# Editing an antibody Fv against the nucleoside triphosphatase YtkD

Target, YtkD from Peribacillus deserti: MIIYKKHLYKGQGIQMEQFIDKNGCIVSFSENNQEFLARSGHVLVICIYEGKWVLTQHKIRGWEFPGGKVEEQESVRDAAEREVYEETGGVSGTLFYLGSYHVDCGGSSFYKSVFFTVLKSLETRGNYYETDGPLLVARLPENLTGDDRFSFIMKDRVIPVCMRLIDQRGLCK

Starting heavy (HC) and light (LC) variable domains, each numbered sequentially: VH: QVQLVQSGAEVKKPGSSVKVSCKASGYTLTSNNTNWVRQAPGQGLEWMGEISARIDYAYYNEKFKAKATITADKSTSTAYMELSSLRSEDTAVYYCARLGEDFNNGFDYWGQGTTVTVSS VL: DIQMTQSPSSLSASVGDRVTITCRASQDISSYLNWYQQKPGKAPKLLIYYASSLQSGVPSRFSGSGSGTDFTFTISSLQPEDIATYFCQQSKSNDPTFGGGTKVEIK

Folding the sequences together gives this model.
Amino acid sequence: MIIYKKHLYKGQGIQMEQFIDKNGCIVSFSENNQEFLARSGHVLVICIYEGKWVLTQHKIRGWEFPGGKVEEQESVRDAAEREVYEETGGVSGTLFYLGSYHVDCGGSSFYKSVFFTVLKSLETRGNYYETDGPLLVARLPENLTGDDRFSFIMKDRVIPVCMRLIDQRGLCK
Amino acid sequence: QVQLVQSGAEVKKPGSSVKVSCKASGYTLTSNNTNWVRQAPGQGLEWMGEISARIDYAYYNEKFKAKATITADKSTSTAYMELSSLRSEDTAVYYCARLGEDFNNGFDYWGQGTTVTVSS
Amino acid sequence: DIQMTQSPSSLSASVGDRVTITCRASQDISSYLNWYQQKPGKAPKLLIYYASSLQSGVPSRFSGSGSGTDFTFTISSLQPEDIATYFCQQSKSNDPTFGGGTKVEIK
Repeated sequence: MIIYKKHLYKGQGIQMEQFIDKNGCIVSFSENNQEFLARSGHVLVICIYEGKWVLTQHKIRGWEFPGGKVEEQESVRDAAEREVYEETGGVSGTLFYLGSYHVDCGGSSFYKSVFFTVLKSLETRGNYYETDGPLLVARLPENLTGDDRFSFIMKDRVIPVCMRLIDQRGLCK
Repeated sequence: QVQLVQSGAEVKKPGSSVKVSCKASGYTLTSNNTNWVRQAPGQGLEWMGEISARIDYAYYNEKFKAKATITADKSTSTAYMELSSLRSEDTAVYYCARLGEDFNNGFDYWGQGTTVTVSS
Repeated sequence: DIQMTQSPSSLSASVGDRVTITCRASQDISSYLNWYQQKPGKAPKLLIYYASSLQSGVPSRFSGSGSGTDFTFTISSLQPEDIATYFCQQSKSNDPTFGGGTKVEIK
């Protein structure tokens, strides 16, 4: 995996970080970006329940934070709430928008928005769709990139950037 | 275009119940959570609870958990709040309000309010 | 439960004056604070969200600032139609709470 850190523009302007993901795609992450958010067709939701990270066990990709595609007539925030519920049984609390990123794979591209939430409850469901349900972990491993249990979604700079934002904004308290 | 229209004022006797409706138009009820806020005469605002119509889940302020039941009907685009075992202290204006989109965690559109008066 | 303390509880000012209202949270709420205007007999109206973001259609004389625990709402030049009660509200926790309100009058 090759990670590039690009110039960050601070103040009231757009903060943007660019890097290459594990699939060789160019990723451009921007926090608090309404234009990227409006274009997002996918969501990723970083969840906590009772002090533990809530991952989902994707049947093909492995362990990852919940997420998925935004459906027709569905807001990005609404998709975030739905995906968490469907994949983990978690009922989202306040959804905190962290940022959005553009993934450019040459022949295709998409936008994805990242939210953080402290779950109100975690319900057992009869069906978790594409996943085997929630996995609660006290800590993420230090070498996430090298841990084959985790999905490639967890293995680029999006997660570390978002974790820093969550900490800087005091959202885990 | 976005509009929340509530049912009309109610005068109730102690011990009875009331069900306030909140009809949403100009947006899909499942795209934004609906919140309920009360305002007793001459008082400030108190958040009572919310409902996600998409997953049919109501979440309450602990103070009102035994008093209020919040529901939604997606087919009529209407949220409801039922107040039980009414007492004179329940006399207030009750508002429904829409949770904002994207960055906006405020309540961006409000119903006109429903006055509930409890008197013998 | 996050308590929100507004001050002053009321104020009286002349048309054209700069009006400042403060709101203090009992714990750090980052910038997850909203401001509402409620005119007599009417529902509240969202003016500002995320501490400083102006809601669509709201006049630019209204502004907000602050983060953490201390927040300020400002009307740069008070107009007659601004007679109202103003409320802050934290939206950081799953249980949002309102300040006690500030009644603004024209003298």

Every structure and binding outcome here comes from computation, not experiment.

## Round 1: HC Phe103Val

HC Phe103, in CDR-H3, packs against the target's Asn32, Gln34 and Tyr97. With valine here, the complex is predicted to form less readily than with the starting design, which remains the incumbent. The variant has no reliable pose, but valine is probably too short to cover the same surface.

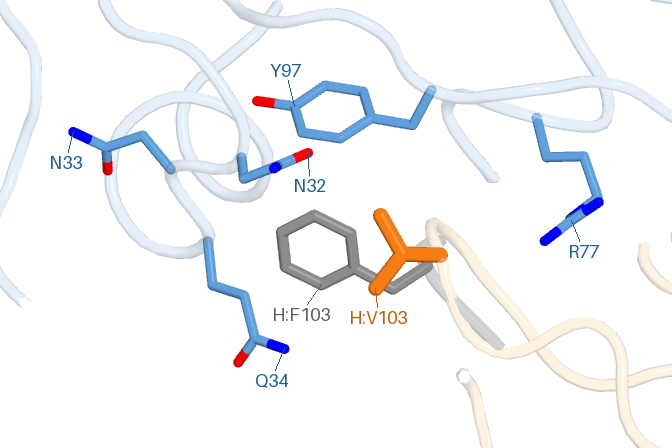
HC Phe103Val, laid onto the incumbent's pose near target Asn32, Gln34 and Tyr97, with the old side chain gray, the new one orange and target residues blue. Each close-up shows one of several predicted models, with close polar atoms joined by dashes; the text goes by what most predictions agree on, which may be fewer bonds.

## Round 2: LC Lys92Trp

LC Lys92, in CDR-L3, lies against the target's Phe96 and Leu171 and hydrogen-bonds to the Gly170 backbone. Our model estimates that tryptophan diminishes binding, so the edit is dropped. No dependable pose emerges. Lysine pairs a flexible, greasy stem with a charged hydrogen-bond donor, a combination that a rigid ring may struggle to replace.

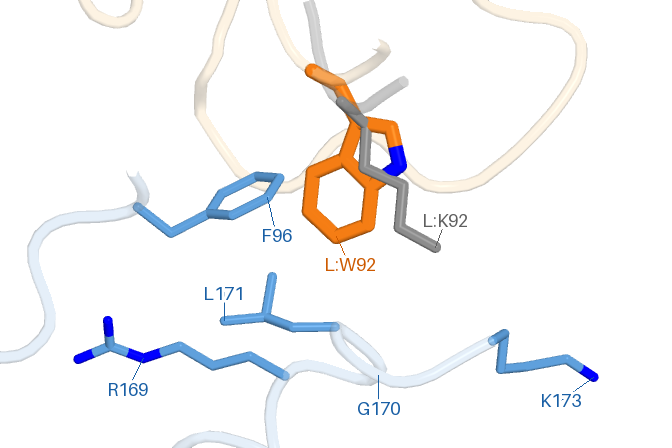
LC Lys92Trp near target Phe96, Gly170 and Leu171.

## Round 3: HC Asn105Asp

HC Asn105, in CDR-H3, hydrogen-bonds to the target's Arg77. By the model's reckoning, the aspartate variant is a weaker binder than the incumbent and is set aside. Its placement is uncertain. An acid beside arginine looks attractive, but aspartate lacks the amide's donor group and costs more to strip of water.

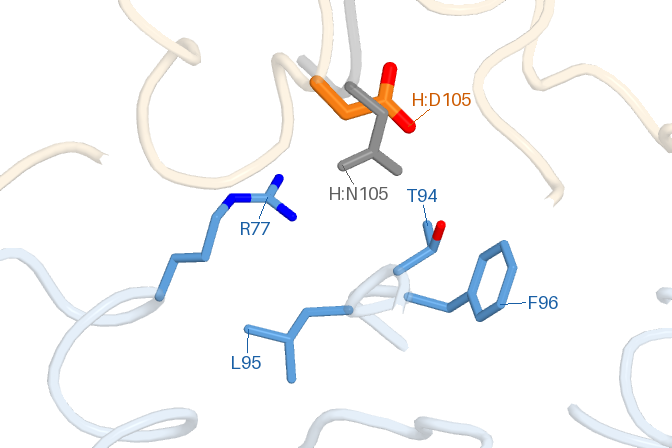
HC Asn105Asp near target Arg77 and Leu95.

## Round 4: LC Asn94Asp

LC Asn94, in CDR-L3, packs on the target's Gly93 and Lys120 and hydrogen-bonds to the backbones of Thr94 and Val118. The computed outcome is positive for binding, and this variant becomes the incumbent.

Aspartate keeps the packing and the Thr94 backbone bond, trading the Val118 bond for one to Thr94's side chain. Nearby Lys120 may welcome the negative charge, though they form no salt bridge. The HC also shifts: Ile55 and Tyr59 gain contacts with target Glu81, while Glu50 loses its salt bridge to target Lys120. The benefit may therefore be partly indirect.

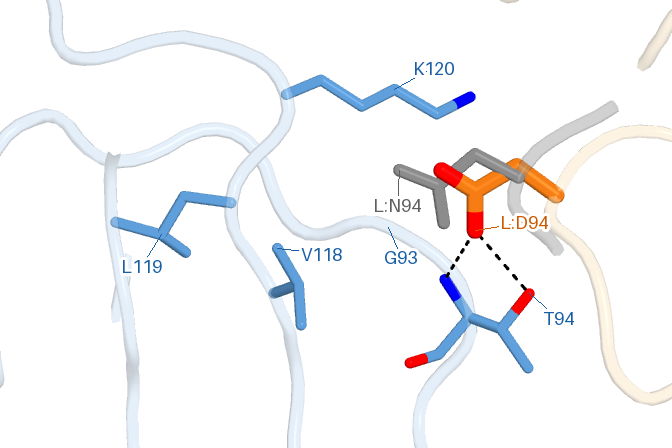
LC Asn94Asp near target Thr94, Val118 and Lys120.

## Round 5: LC Ser30Glu

LC Ser30, in CDR-L1, only grazes the target's Arg169. With glutamate, the complex is predicted to form far less readily, and serine stays. The model finds no convincing pose, and such a light original contact does not explain so large a loss.

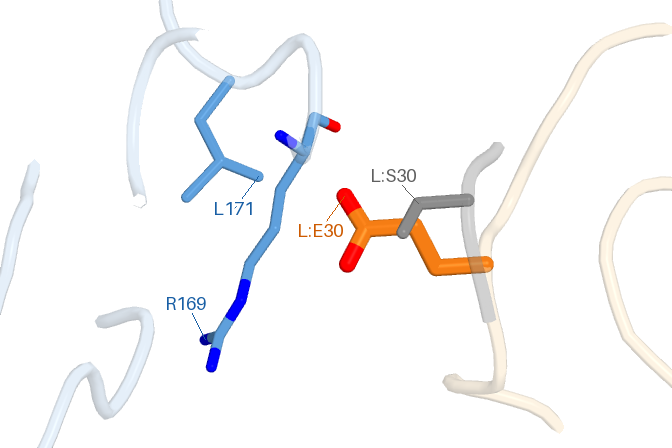
LC Ser30Glu near target Arg169 and Leu171.

## Round 6: LC Lys92Glu

This edit reverses the charge of LC Lys92, which still touches target Phe96, Leu171 and the Gly170 backbone. Our model estimates that it sharply diminishes binding, so lysine is kept. Again the pose is unresolved. Glutamate cannot donate a hydrogen bond to a backbone carbonyl and has a shorter stem. Together with tryptophan, it suggests that this site needs both lysine's reach and its tip.

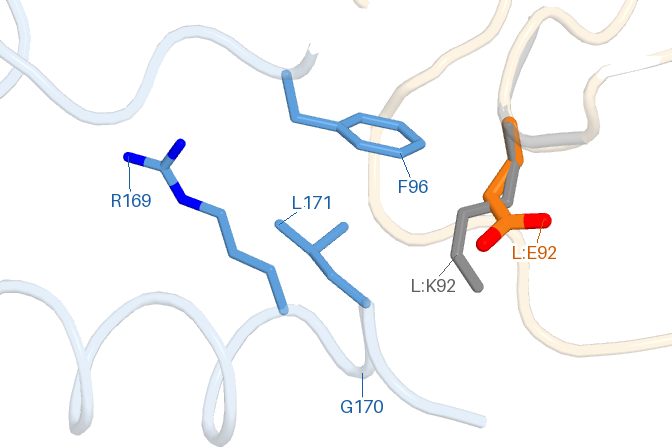
LC Lys92Glu, laid onto the incumbent's pose near target Phe96, Gly170 and Leu171.

## Round 7: LC Ser93Leu

LC Ser93, in CDR-L3, hydrogen-bonds through its backbone to the target's Thr94. By the model's reckoning, the leucine variant is a much weaker binder, and the incumbent stands. There is no trustworthy pose to inspect. Leucine has the same backbone groups, so its bulk may be what upsets the loop's close approach.

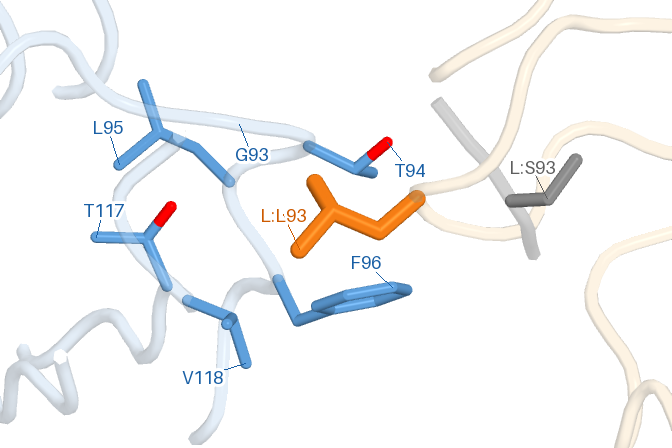
LC Ser93Leu, laid onto the incumbent's pose near target Gly93, Thr94 and Phe96.

## Round 8: HC Arg54Asn

HC Arg54, in CDR-H2, forms salt bridges with the target's Glu71 and Glu74 but also presses against the like-charged Arg82. The computed outcome is strongly positive for binding, and the edit is carried forward.

Asparagine still packs on Arg82, and it hydrogen-bonds to Glu74 and the Asp78 backbone. HC Asn33 gains a bond to target Glu81 as HC Tyr59 loses one. Relief of charge repulsion probably outweighs the lost salt bridges, since a neutral amide can sit comfortably among both acids and bases.

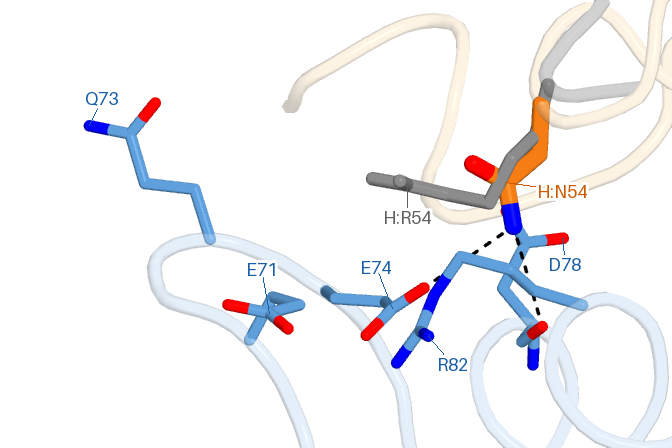
HC Arg54Asn near target Glu71, Glu74, Asp78 and Arg82.

## Round 9: HC Thr28Asn

HC Thr28, in CDR-H1, hydrogen-bonds to the side chain and backbone of the target's Gln73. With asparagine, the complex is predicted to form about as readily, and the incumbent is retained. Asparagine merely brushes Gln73, and a few other HC contacts lapse. Those Gln73 bonds apparently contribute little, perhaps because water replaces them easily.

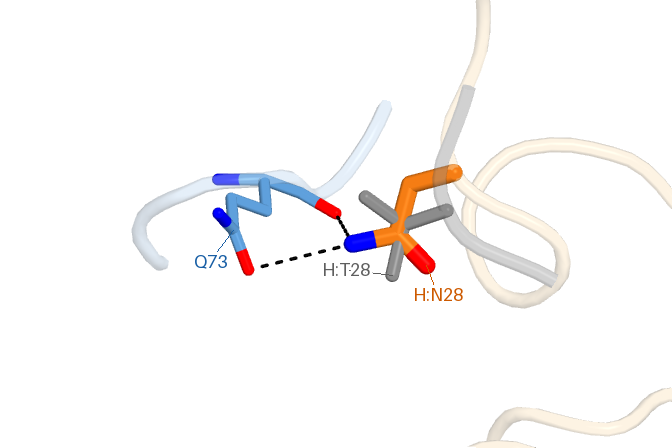
HC Thr28Asn beside target Gln73.

## Round 10: HC Phe103Leu

In the incumbent, HC Phe103 packs on the target's Asn32, Tyr97 and Arg169. Our model estimates that leucine greatly diminishes binding, so the edit is discarded. Leucine keeps Asn32 and Tyr97 but misses Arg169, and contacts shift in CDR-H1 and CDR-H2. Since valine also scores below phenylalanine, the site seems to want a broad aromatic face, beyond simple hydrophobicity.

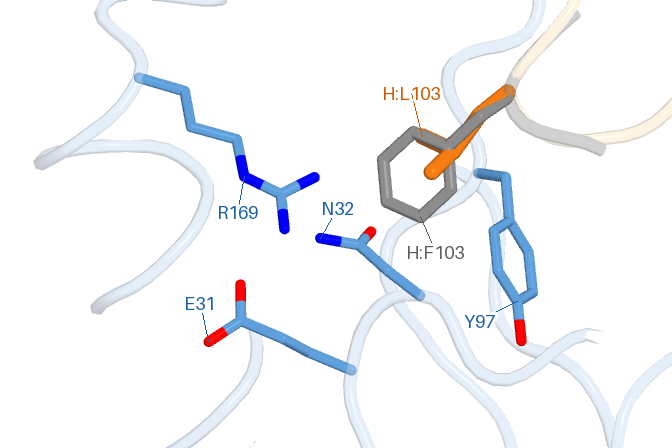
HC Phe103Leu near target Asn32, Tyr97 and Arg169.

## Round 11: HC Leu99Ile

HC Leu99, in CDR-H3, rests against the target's Arg77. By the model's reckoning, the isoleucine variant is a weaker binder, and leucine stays. Isoleucine hardly reaches Arg77. It branches closer to the backbone, which likely draws its bulk away from the arginine.

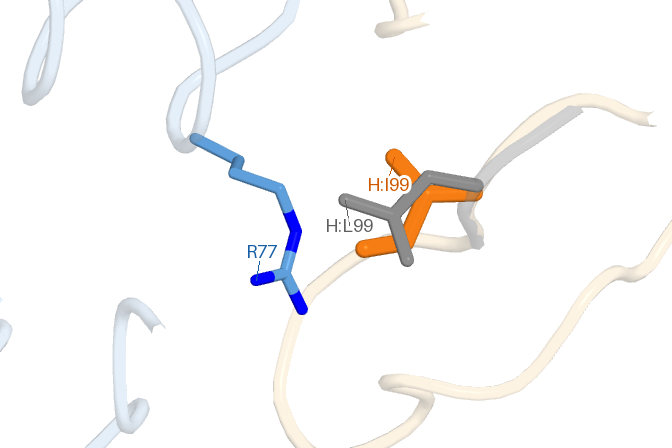
HC Leu99Ile beside target Arg77.

## Round 12: HC Glu101Tyr

HC Glu101, in CDR-H3, packs on the target's Ser75. The computed outcome is negative for binding, leaving the incumbent unchanged. Tyrosine keeps that contact, but the flanking HC Gly100 and Asp102 lose their backbone hydrogen bonds to target Arg77. The ring may nudge the loop out of position, and losing an acid near Arg77 could add to the cost.

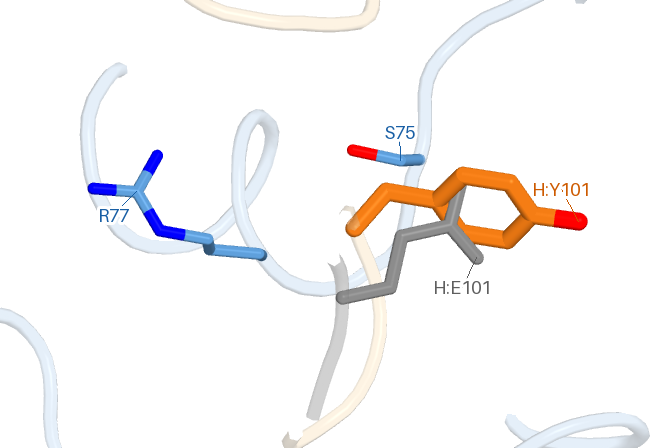
HC Glu101Tyr near target Ser75 and Arg77.

## Round 13: HC Leu29Arg

HC Leu29, in CDR-H1, makes no lasting contact with the target. With arginine, the complex is predicted to form far more readily, and this variant becomes the incumbent.

Arginine hydrogen-bonds to the backbone of target Glu74. HC Ser31 leaves target Glu74 and Ser75 for Asp78, while HC Glu101 and Asp102 gain bonds to target Arg77 and Val76, respectively. The long donor side chain probably adds an anchor that helps both loops settle against this helix.

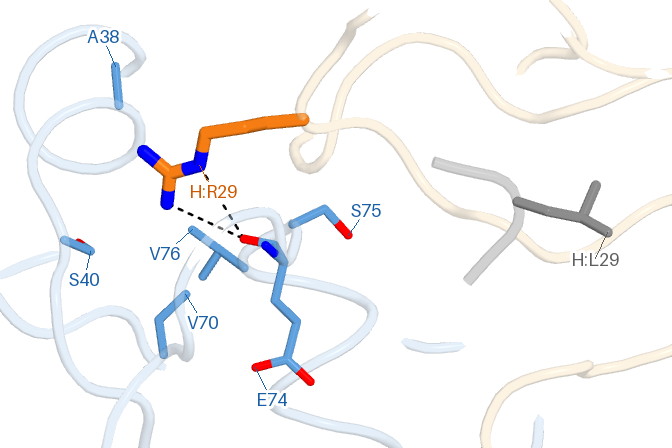
HC Leu29Arg, with the earlier binder laid onto the new pose, near target Glu74, Ser75 and Val76.

## Round 14: LC Tyr32Phe

LC Tyr32, in CDR-L1, packs against the target's Phe96 and Leu171. Our model estimates that phenylalanine leaves binding essentially unchanged, and tyrosine is retained. Both contacts persist, suggesting that the ring does the work and the hydroxyl is dispensable.

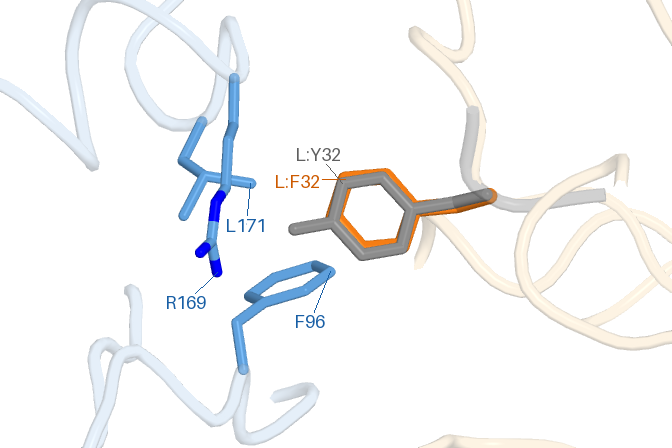
LC Tyr32Phe near target Phe96 and Leu171.

## The final design

The best design overall is HC Leu29Arg + HC Arg54Asn + LC Asn94Asp. It is predicted to bind far better than the start, with a confidently modelled interface.

Final sequence: VH: QVQLVQSGAEVKKPGSSVKVSCKASGYTRTSNNTNWVRQAPGQGLEWMGEISANIDYAYYNEKFKAKATITADKSTSTAYMELSSLRSEDTAVYYCARLGEDFNNGFDYWGQGTTVTVSS VL: DIQMTQSPSSLSASVGDRVTITCRASQDISSYLNWYQQKPGKAPKLLIYYASSLQSGVPSRFSGSGSGTDFTFTISSLQPEDIATYFCQQSKSDDPTFGGGTKVEIK

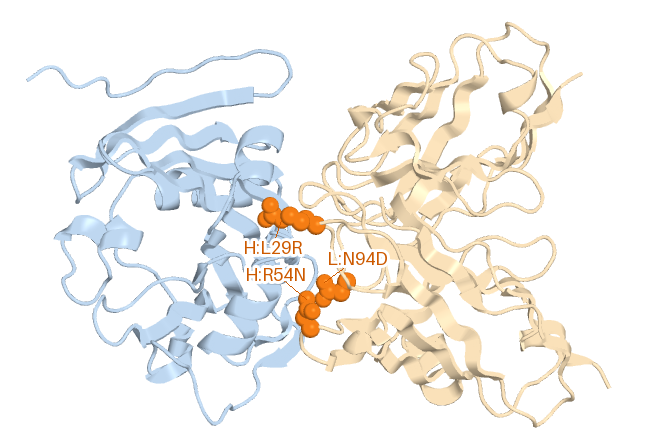
The final complex, with the target pale blue, the binder pale orange and the changed side chains as orange spheres.

## What this target wants

Around the target's Arg77, the predictions favor an undisturbed CDR-H3, with leucine at HC 99, glutamate at HC 101, a salt-bridging aspartate at HC 102 and a neutral amide at HC 105. HC 103 does best with an aromatic ring against target Tyr97.

Along the target's Glu74 to Arg82 stretch, they favor a long hydrogen-bond donor at HC 29 and a small, neutral, polar residue at HC 54.

On the LC, they favor an aromatic ring at 32 and lysine at 92 against target Phe96 and Leu171. Near target Thr94, they prefer a small residue at LC 93 and aspartate at LC 94.

The predictions discourage aliphatic replacements at HC 103, extra bulk at HC 101 or LC 92 and 93, positive charge beside target Arg82, and acids at HC 105 or LC 30 and 92. A nearby target arginine is not, by itself, a good reason to add an acid.